Scientist: The target is a PAS domain-containing protein from Alcaligenaceae, and the site is a patch of its helices and loops. The binder is an antibody Fv, with heavy (HC) and light (LC) chains each numbered sequentially.

Target: MHSTIDTRMLNIAQEAALHGIGPMSLGEALTAALILNRCDWLRERGYSIAEALDRIGPEWTARLREVERQFYDDVTQARLRFTFEILPHPADSGCFTLRLLEGGQEVGGGQFSTHGKVTRFTDEQSAYDEALATGRSWLVAKQAAVFPELSQ

Starting design: VH: EVQLVQSGAEVKKPGESLKISCKGSGYNFTKYAIGWVRQMPGKGLEWMGYIGMRGLSARYSEKFKVQVTISADKSISTAYLQWSSLKASDTAMYYCARLLQVDKGGVDKPVWGQGTLVTVSS VL: DIVMTQTPLSLSVTPGQPASISCRSSQSLQDFEGDNDLHWYLQKPGQSPQLLIYENSNRASGVPDRFSGSGSGTDFTLKISRVEAEDVGVYYCMQRVEFPYTFGQGTKVEIK

Backbone model:
Amino acid sequence: MHSTIDTRMLNIAQEAALHGIGPMSLGEALTAALILNRCDWLRERGYSIAEALDRIGPEWTARLREVERQFYDDVTQARLRFTFEILPHPADSGCFTLRLLEGGQEVGGGQFSTHGKVTRFTDEQSAYDEALATGRSWLVAKQAAVFPELSQ
Amino acid sequence: EVQLVQSGAEVKKPGESLKISCKGSGYNFTKYAIGWVRQMPGKGLEWMGYIGMRGLSARYSEKFKVQVTISADKSISTAYLQWSSLKASDTAMYYCARLLQVDKGGVDKPVWGQGTLVTVSS
Amino acid sequence: DIVMTQTPLSLSVTPGQPASISCRSSQSLQDFEGDNDLHWYLQKPGQSPQLLIYENSNRASGVPDRFSGSGSGTDFTLKISRVEAEDVGVYYCMQRVEFPYTFGQGTKVEIK
Repeated sequence: MHSTIDTRMLNIAQEAALHGIGPMSLGEALTAALILNRCDWLRERGYSIAEALDRIGPEWTARLREVERQFYDDVTQARLRFTFEILPHPADSGCFTLRLLEGGQEVGGGQFSTHGKVTRFTDEQSAYDEALATGRSWLVAKQAAVFPELSQ
Repeated sequence: EVQLVQSGAEVKKPGESLKISCKGSGYNFTKYAIGWVRQMPGKGLEWMGYIGMRGLSARYSEKFKVQVTISADKSISTAYLQWSSLKASDTAMYYCARLLQVDKGGVDKPVWGQGTLVTVSS
Repeated sequence: DIVMTQTPLSLSVTPGQPASISCRSSQSLQDFEGDNDLHWYLQKPGQSPQLLIYENSNRASGVPDRFSGSGSGTDFTLKISRVEAEDVGVYYCMQRVEFPYTFGQGTKVEIK
């Protein structure tokens, strides 16, 4: 169970990671910047790291490292919902099925084949490579969208 | 001079779509969030939501979450408020605003657009 | 949502006389720094809202010193020491402690 301070600081970090610091009070913005390691946000408000630590005070400063750890653990857990797999067809050489998964449920994908009607690949390696590239591209995009301000 | 300039008044019928705009000038557009505020005829002010300009991620009041879309195009310093299907109850004045920001050097005052009157009637 | 309640909703004032507007919140408006994140706006007829007071007691630049804000926690007051014709309009308190940010219902100030 988190302390009241830790809960408040985690909420600040989550809101900043979703929406940025623009609507936040000065103290919230500095706290978010310190938790998320965003020195550019400190500069936007005119604060050095030392000045920001002084401004948020000793009680909140003492919690920064633990809140940072918990926040990034939460990010990791949220991002683990997204996976993909590539399944070779046992009876049809050169055919691969890409499955895109959210929380273990298929939400998309497709087939990559040397026999495709829309897209035909010249060999098995090319079909596999494109399935892999498609899966990786989707995964990066979905994981970044969980907390859009973290990719800045 | 810092300004937010909104698109002009709209007269629409129920069921039509609409996208109104808010263009910022005279400041670093990506530094500040832009919010949208509704004022129904003869009524007070209510926040609809805001959008952060770096991540282009919008946050909505629960009341407006499924009714409107807030977006932006930072290449032209413009925020948008959009309806897919207008209702007569959407008749109101809509303001965009750059929120108050306090920093080490002092206070950046909020900046409000001039308002966009949207009238939805048969 | 934090509910903001203004009283009175309408106020008719003889020029030169004082006016006082109350704003009460459903929960404390102190942020984690102890500052009250309560702001006062004036919307003159036909105009966009304009900031008068930020963080309870700080006048925005260009705002006359006849305007002052006071209070803390859940109870706040805007005072106008001498109402002038240019002060007519609707006054709103607004909290920014917690999204959605919310306004009071407004207080319409008129000259007798």

Colleague: All structures and outcomes here come from computation, not experiment. Binder residues carry HC or LC; the others are the target's.

Scientist: What does the first round, HC G55H in CDR-H2, do?

Colleague: Predicted affinity falls sharply. The glycine's backbone hydrogen-bonds to target E149, whereas with histidine the antibody cannot be placed reliably. There may be little room for a side chain.

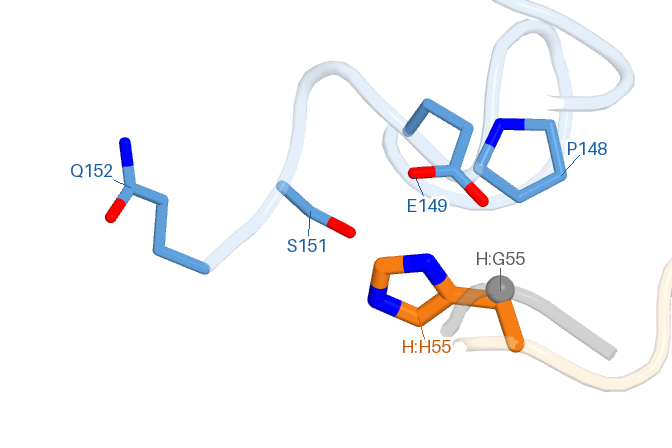
HC G55H, with the old residue in gray, the new in orange and target P148, E149, S151 and Q152 in blue. Each close-up shows one of several predicted models, with close polar atoms joined by dashes; the text goes by what most predictions agree on, which may be fewer bonds.

Scientist: And LC E33D in CDR-L1?

Colleague: It is predicted to bind better and becomes the running best. Both acids form a salt bridge with target R55, and HC R54 gains contact with Q152. The shorter aspartate may hold the bridge with less flexibility to lose.

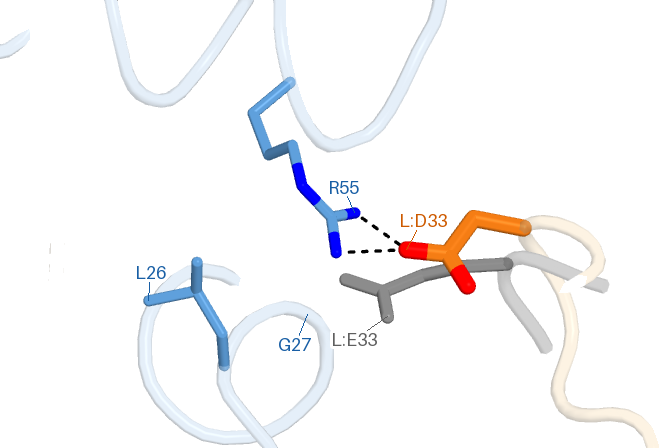
LC E33D with target L26, G27 and R55.

Scientist: What about LC Y101W in CDR-L3?

Colleague: Predicted affinity rises, so the mutation is kept. Either ring rests against target P23, but tryptophan's broader face may cover the proline better. Elsewhere, HC R54 moves away from the similarly charged R38, and HC S57 loses a hydrogen bond to the L18 backbone.

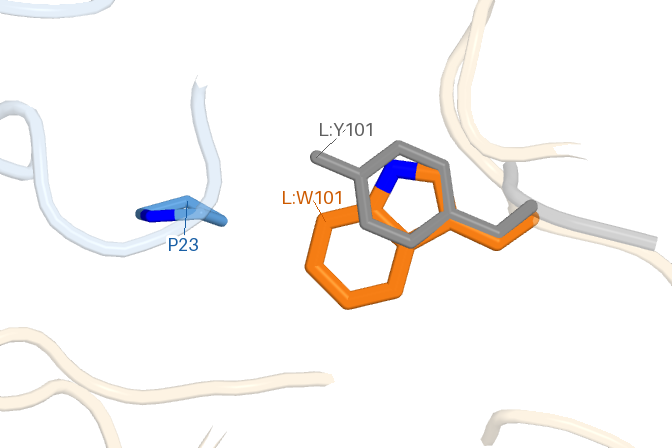
LC Y101W with target P23.

Scientist: How does HC S57T in CDR-H2 fare?

Colleague: It is expected to be a weaker binder, so serine stays. The backbone hydrogen bond to target H19 survives, and threonine adds packing against that residue. These contacts don't explain the decline.

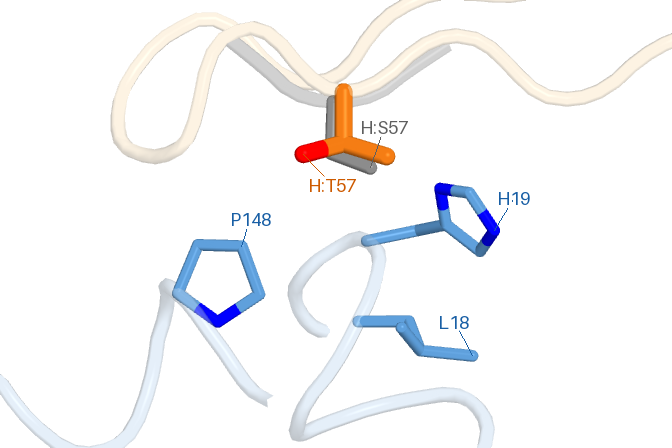
HC S57T with target L18, H19 and P148.

Scientist: And HC R59V, in the same loop?

Colleague: That is predicted to bind far worse. Arginine forms a salt bridge with target E15 and lies against H19; with valine, no dependable binding arrangement emerges. A short, neutral side chain presumably lacks the reach and charge to engage E15.

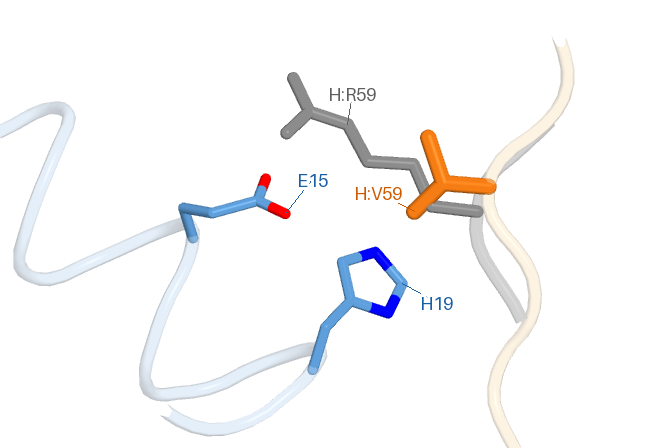
HC R59V with target E15 and H19.

Scientist: What happens with HC G52N, also in CDR-H2?

Colleague: It is inferior by the score. Glycine only grazes target H19, and asparagine adds faint contact with G20 and E149. Meanwhile, the backbone hydrogen bonds from HC G55 to E149 and HC S57 to H19 disappear, as does the salt bridge from LC D35 to R55. The added bulk may shift the antibody.

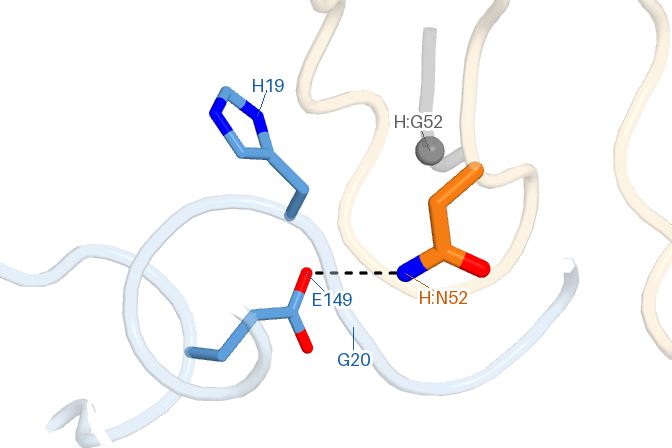
HC G52N with target H19, G20 and E149.

Scientist: What does LC F32I in CDR-L1 give?

Colleague: Predicted affinity is essentially unchanged, and the running best keeps phenylalanine. The ring contacts target G27, I56 and W60, while isoleucine retains G27 and W60. This hydrophobic patch apparently doesn't require an aromatic partner.

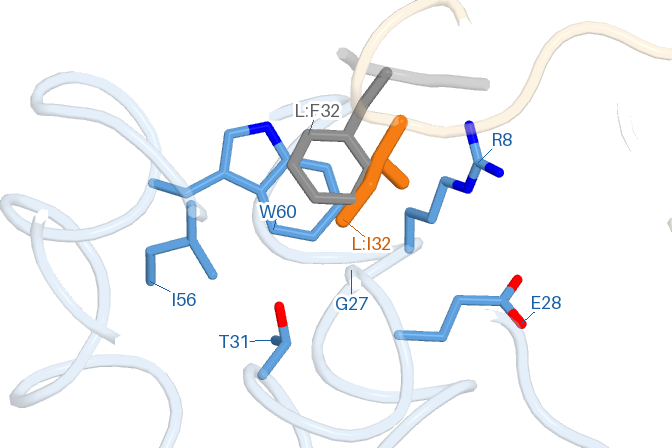
LC F32I with target residues including G27, I56 and W60.

Scientist: And HC R54Y in CDR-H2?

Colleague: It is expected to be a much weaker binder. Arginine's salt bridge with target E44 gives way to tyrosine leaning on E149. HC S57 trades its backbone hydrogen bond with H19 for a bond to L18, and HC R59 loses packing against E15. Positive charge seems to suit this acidic neighborhood.

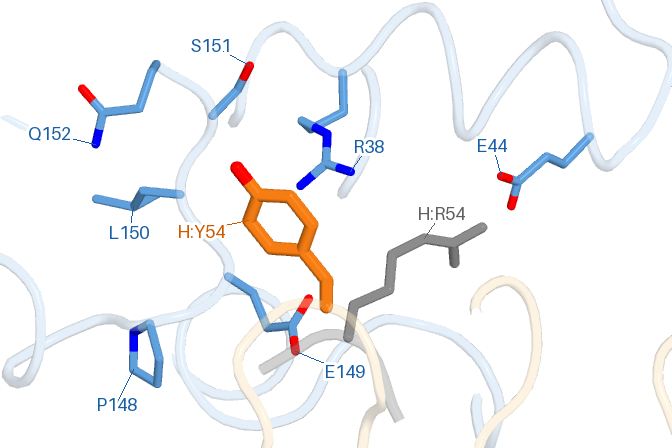
HC R54Y with target residues including R38, E44 and E149.

Scientist: How does HC G55H do on the current running best?

Colleague: It is far inferior by the score. Histidine now settles against target P148 and E149 and hydrogen-bonds to the P148 backbone. However, glycine's bond to E149 is lost, along with the backbone bond from HC S57 to H19, and the new contacts apparently don't compensate.

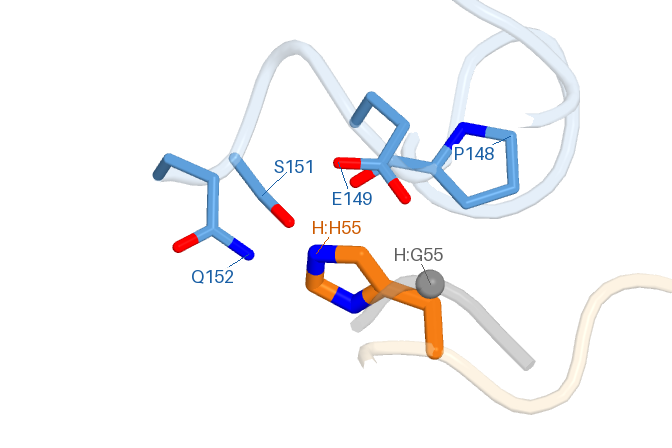
HC G55H with target P148, E149, S151 and Q152.

Scientist: What about HC K31Y in CDR-H1?

Colleague: Predicted affinity falls. Lysine only brushes target E44, while tyrosine makes fuller contact but gives up the complementary charge. HC R54 gains a salt bridge with D40 yet approaches the positive R38, HC S57 bonds to the L18 backbone, and HC R59 loses packing against E15. No single cause stands out.

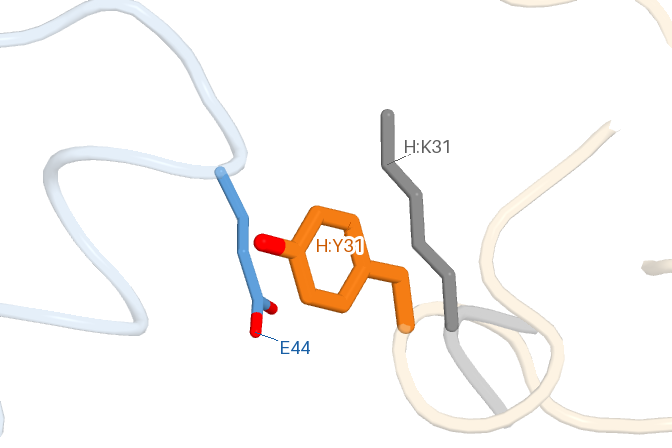
HC K31Y with target E44.

Scientist: And the round with LC R96P in CDR-L3?

Colleague: That design is predicted to bind worse. Arginine lies against target P23 and hydrogen-bonds to its backbone. Proline cannot donate that bond and makes no lasting contact, which probably explains the loss.

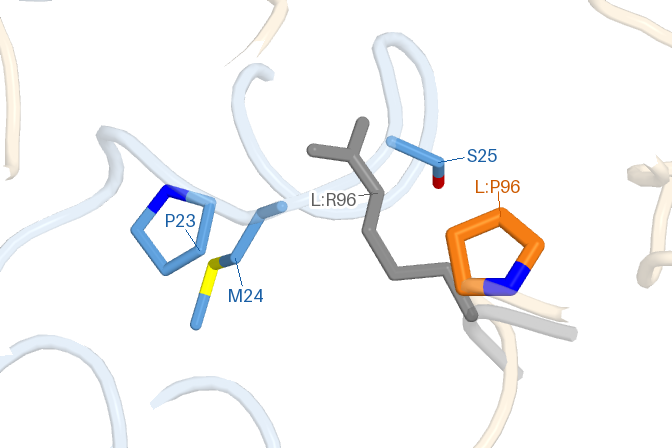
LC R96P with target P23, M24 and S25.

Scientist: What comes of HC D103T in CDR-H3?

Colleague: It is superior by the score and joins LC E33D and LC Y101W in the running best. Both side chains sit against target R45, but HC K31 now presses on E44 and HC Q101 on G22. Threonine may help indirectly, by adjusting how the loop sits.

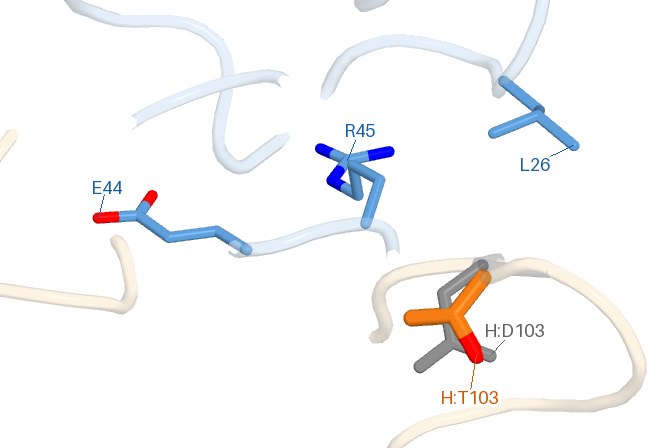
HC D103T with target L26, E44 and R45.

Scientist: How about HC K104M in CDR-H3 together with LC F32W?

Colleague: Predicted affinity falls, and neither is kept. Methionine preserves the backbone hydrogen bond with target R45 and the packing against G46, Y47 and E51, but loses lysine's salt bridge with E51 and hydrogen bond to G46. Tryptophan adds R8 to phenylalanine's contacts. The lost polar bonds are a plausible cause, though the mutations' effects cannot be separated.

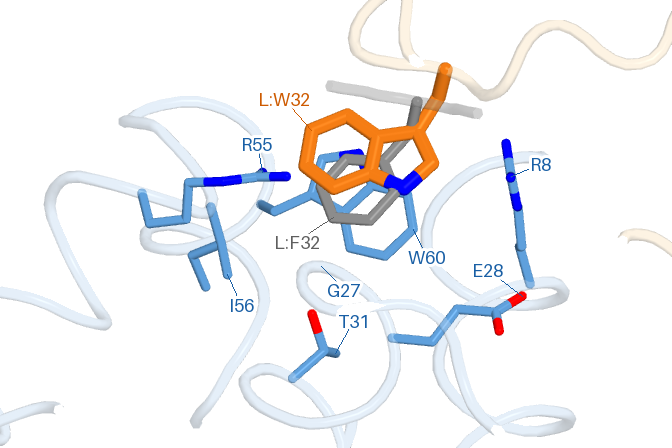
LC F32W with target residues including R8, G27, I56 and W60.

Scientist: And HC R59Y with LC W101L?

Colleague: The pair is expected to make a far weaker binder. Arginine engages target E15 and H19, and tryptophan covers P23; with both replaced, the complex cannot be modelled with confidence. Losing the charge could matter, as with valine, but the smaller leucine may contribute too.

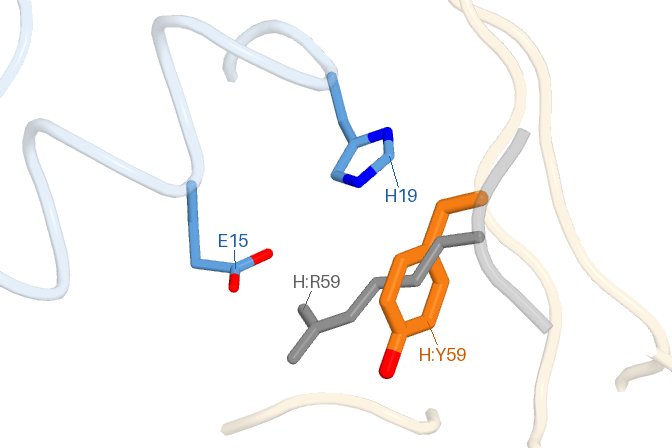
HC R59Y with target E15 and H19.

Scientist: What does HC G55H do now that HC D103T is present?

Colleague: It is again predicted to bind far worse. Histidine contacts target P148, E149 and Q152 without glycine's backbone bond to E149, and LC R96 loses packing against P23. The repeated result suggests that this bond depends on glycine's small size or backbone freedom.

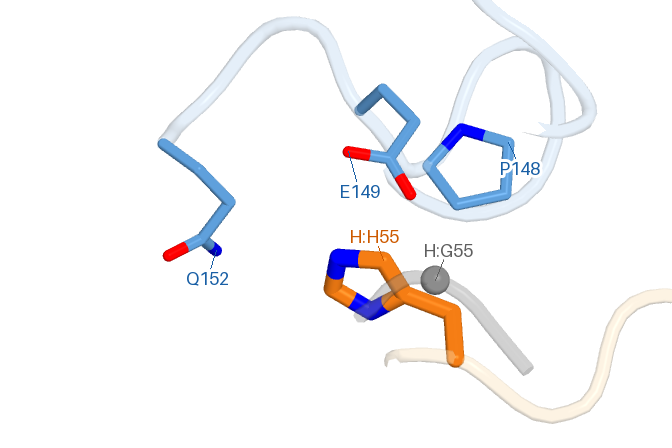
HC G55H with target P148, E149 and Q152.

Scientist: What about HC R59K combined with LC D35E in CDR-L1?

Colleague: Predicted affinity rises, and both are carried forward. Lysine keeps the salt bridge with target E15 and the contact with H19, while glutamate only skims R55, losing aspartate's bridge. HC A33 gains contact with G22 and P23, and HC R54 gains a salt bridge with E149, although LC R96 lets go of P23. The interface may be settling differently, and neither mutation can take sole credit.

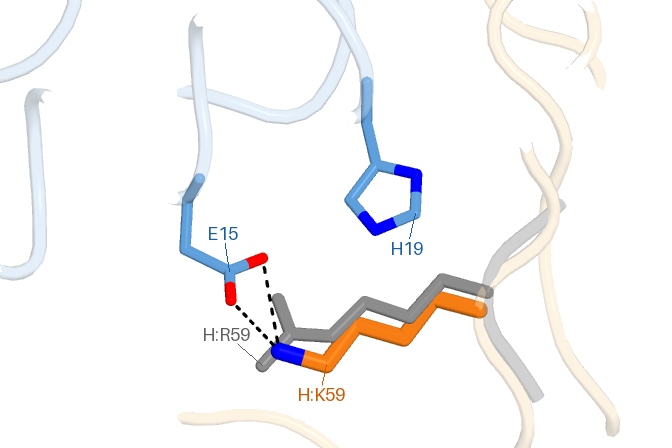
HC R59K with target E15 and H19.

Scientist: Which design is best overall?

Colleague: The one carrying HC R59K, HC D103T, LC E33D, LC D35E and LC Y101W. It is predicted to bind far better than the start, and its interface is modelled with confidence.

Final design: VH: EVQLVQSGAEVKKPGESLKISCKGSGYNFTKYAIGWVRQMPGKGLEWMGYIGMRGLSAKYSEKFKVQVTISADKSISTAYLQWSSLKASDTAMYYCARLLQVTKGGVDKPVWGQGTLVTVSS VL: DIVMTQTPLSLSVTPGQPASISCRSSQSLQDFDGENDLHWYLQKPGQSPQLLIYENSNRASGVPDRFSGSGSGTDFTLKISRVEAEDVGVYYCMQRVEFPWTFGQGTKVEIK

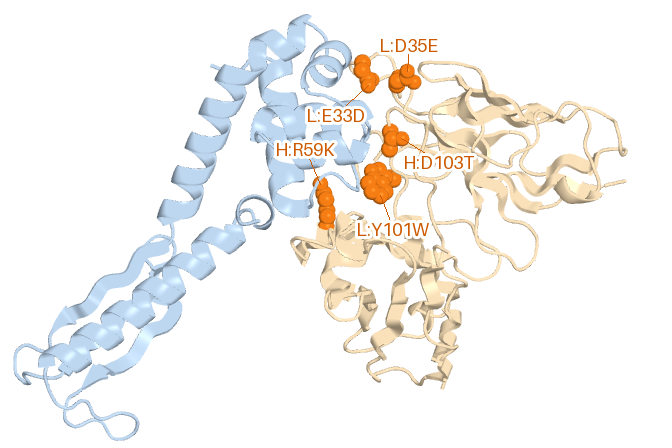
The final complex, with the target in pale blue, the binder in pale orange and side chains that differ from the start as orange spheres.

Scientist: So what does this target want from a binder?

Colleague: The predictions favor positive side chains facing its acids: HC R54 at E44 and E149, lysine or arginine at HC 59 for E15, and probably HC K104 at E51. A short acid at LC 33 suits target R55.

Around target P23, they favor tryptophan at LC 101, alongside HC A33, HC Y50 and HC L99, with LC R96 hydrogen-bonding to the nearby backbone. Phenylalanine or isoleucine at LC 32 serves the W60 patch. CDR-H3 holds target R45 through backbone hydrogen bonds, with threonine preferred over aspartate at HC 103.

They also favor keeping HC G52, HC G55 and HC S57 small, since larger replacements add contacts yet lower predicted affinity. The changes to avoid are tyrosine at HC 31, proline at LC 96 and, above all, histidine at HC 55 or loss of the positive charge at HC 54 or HC 59.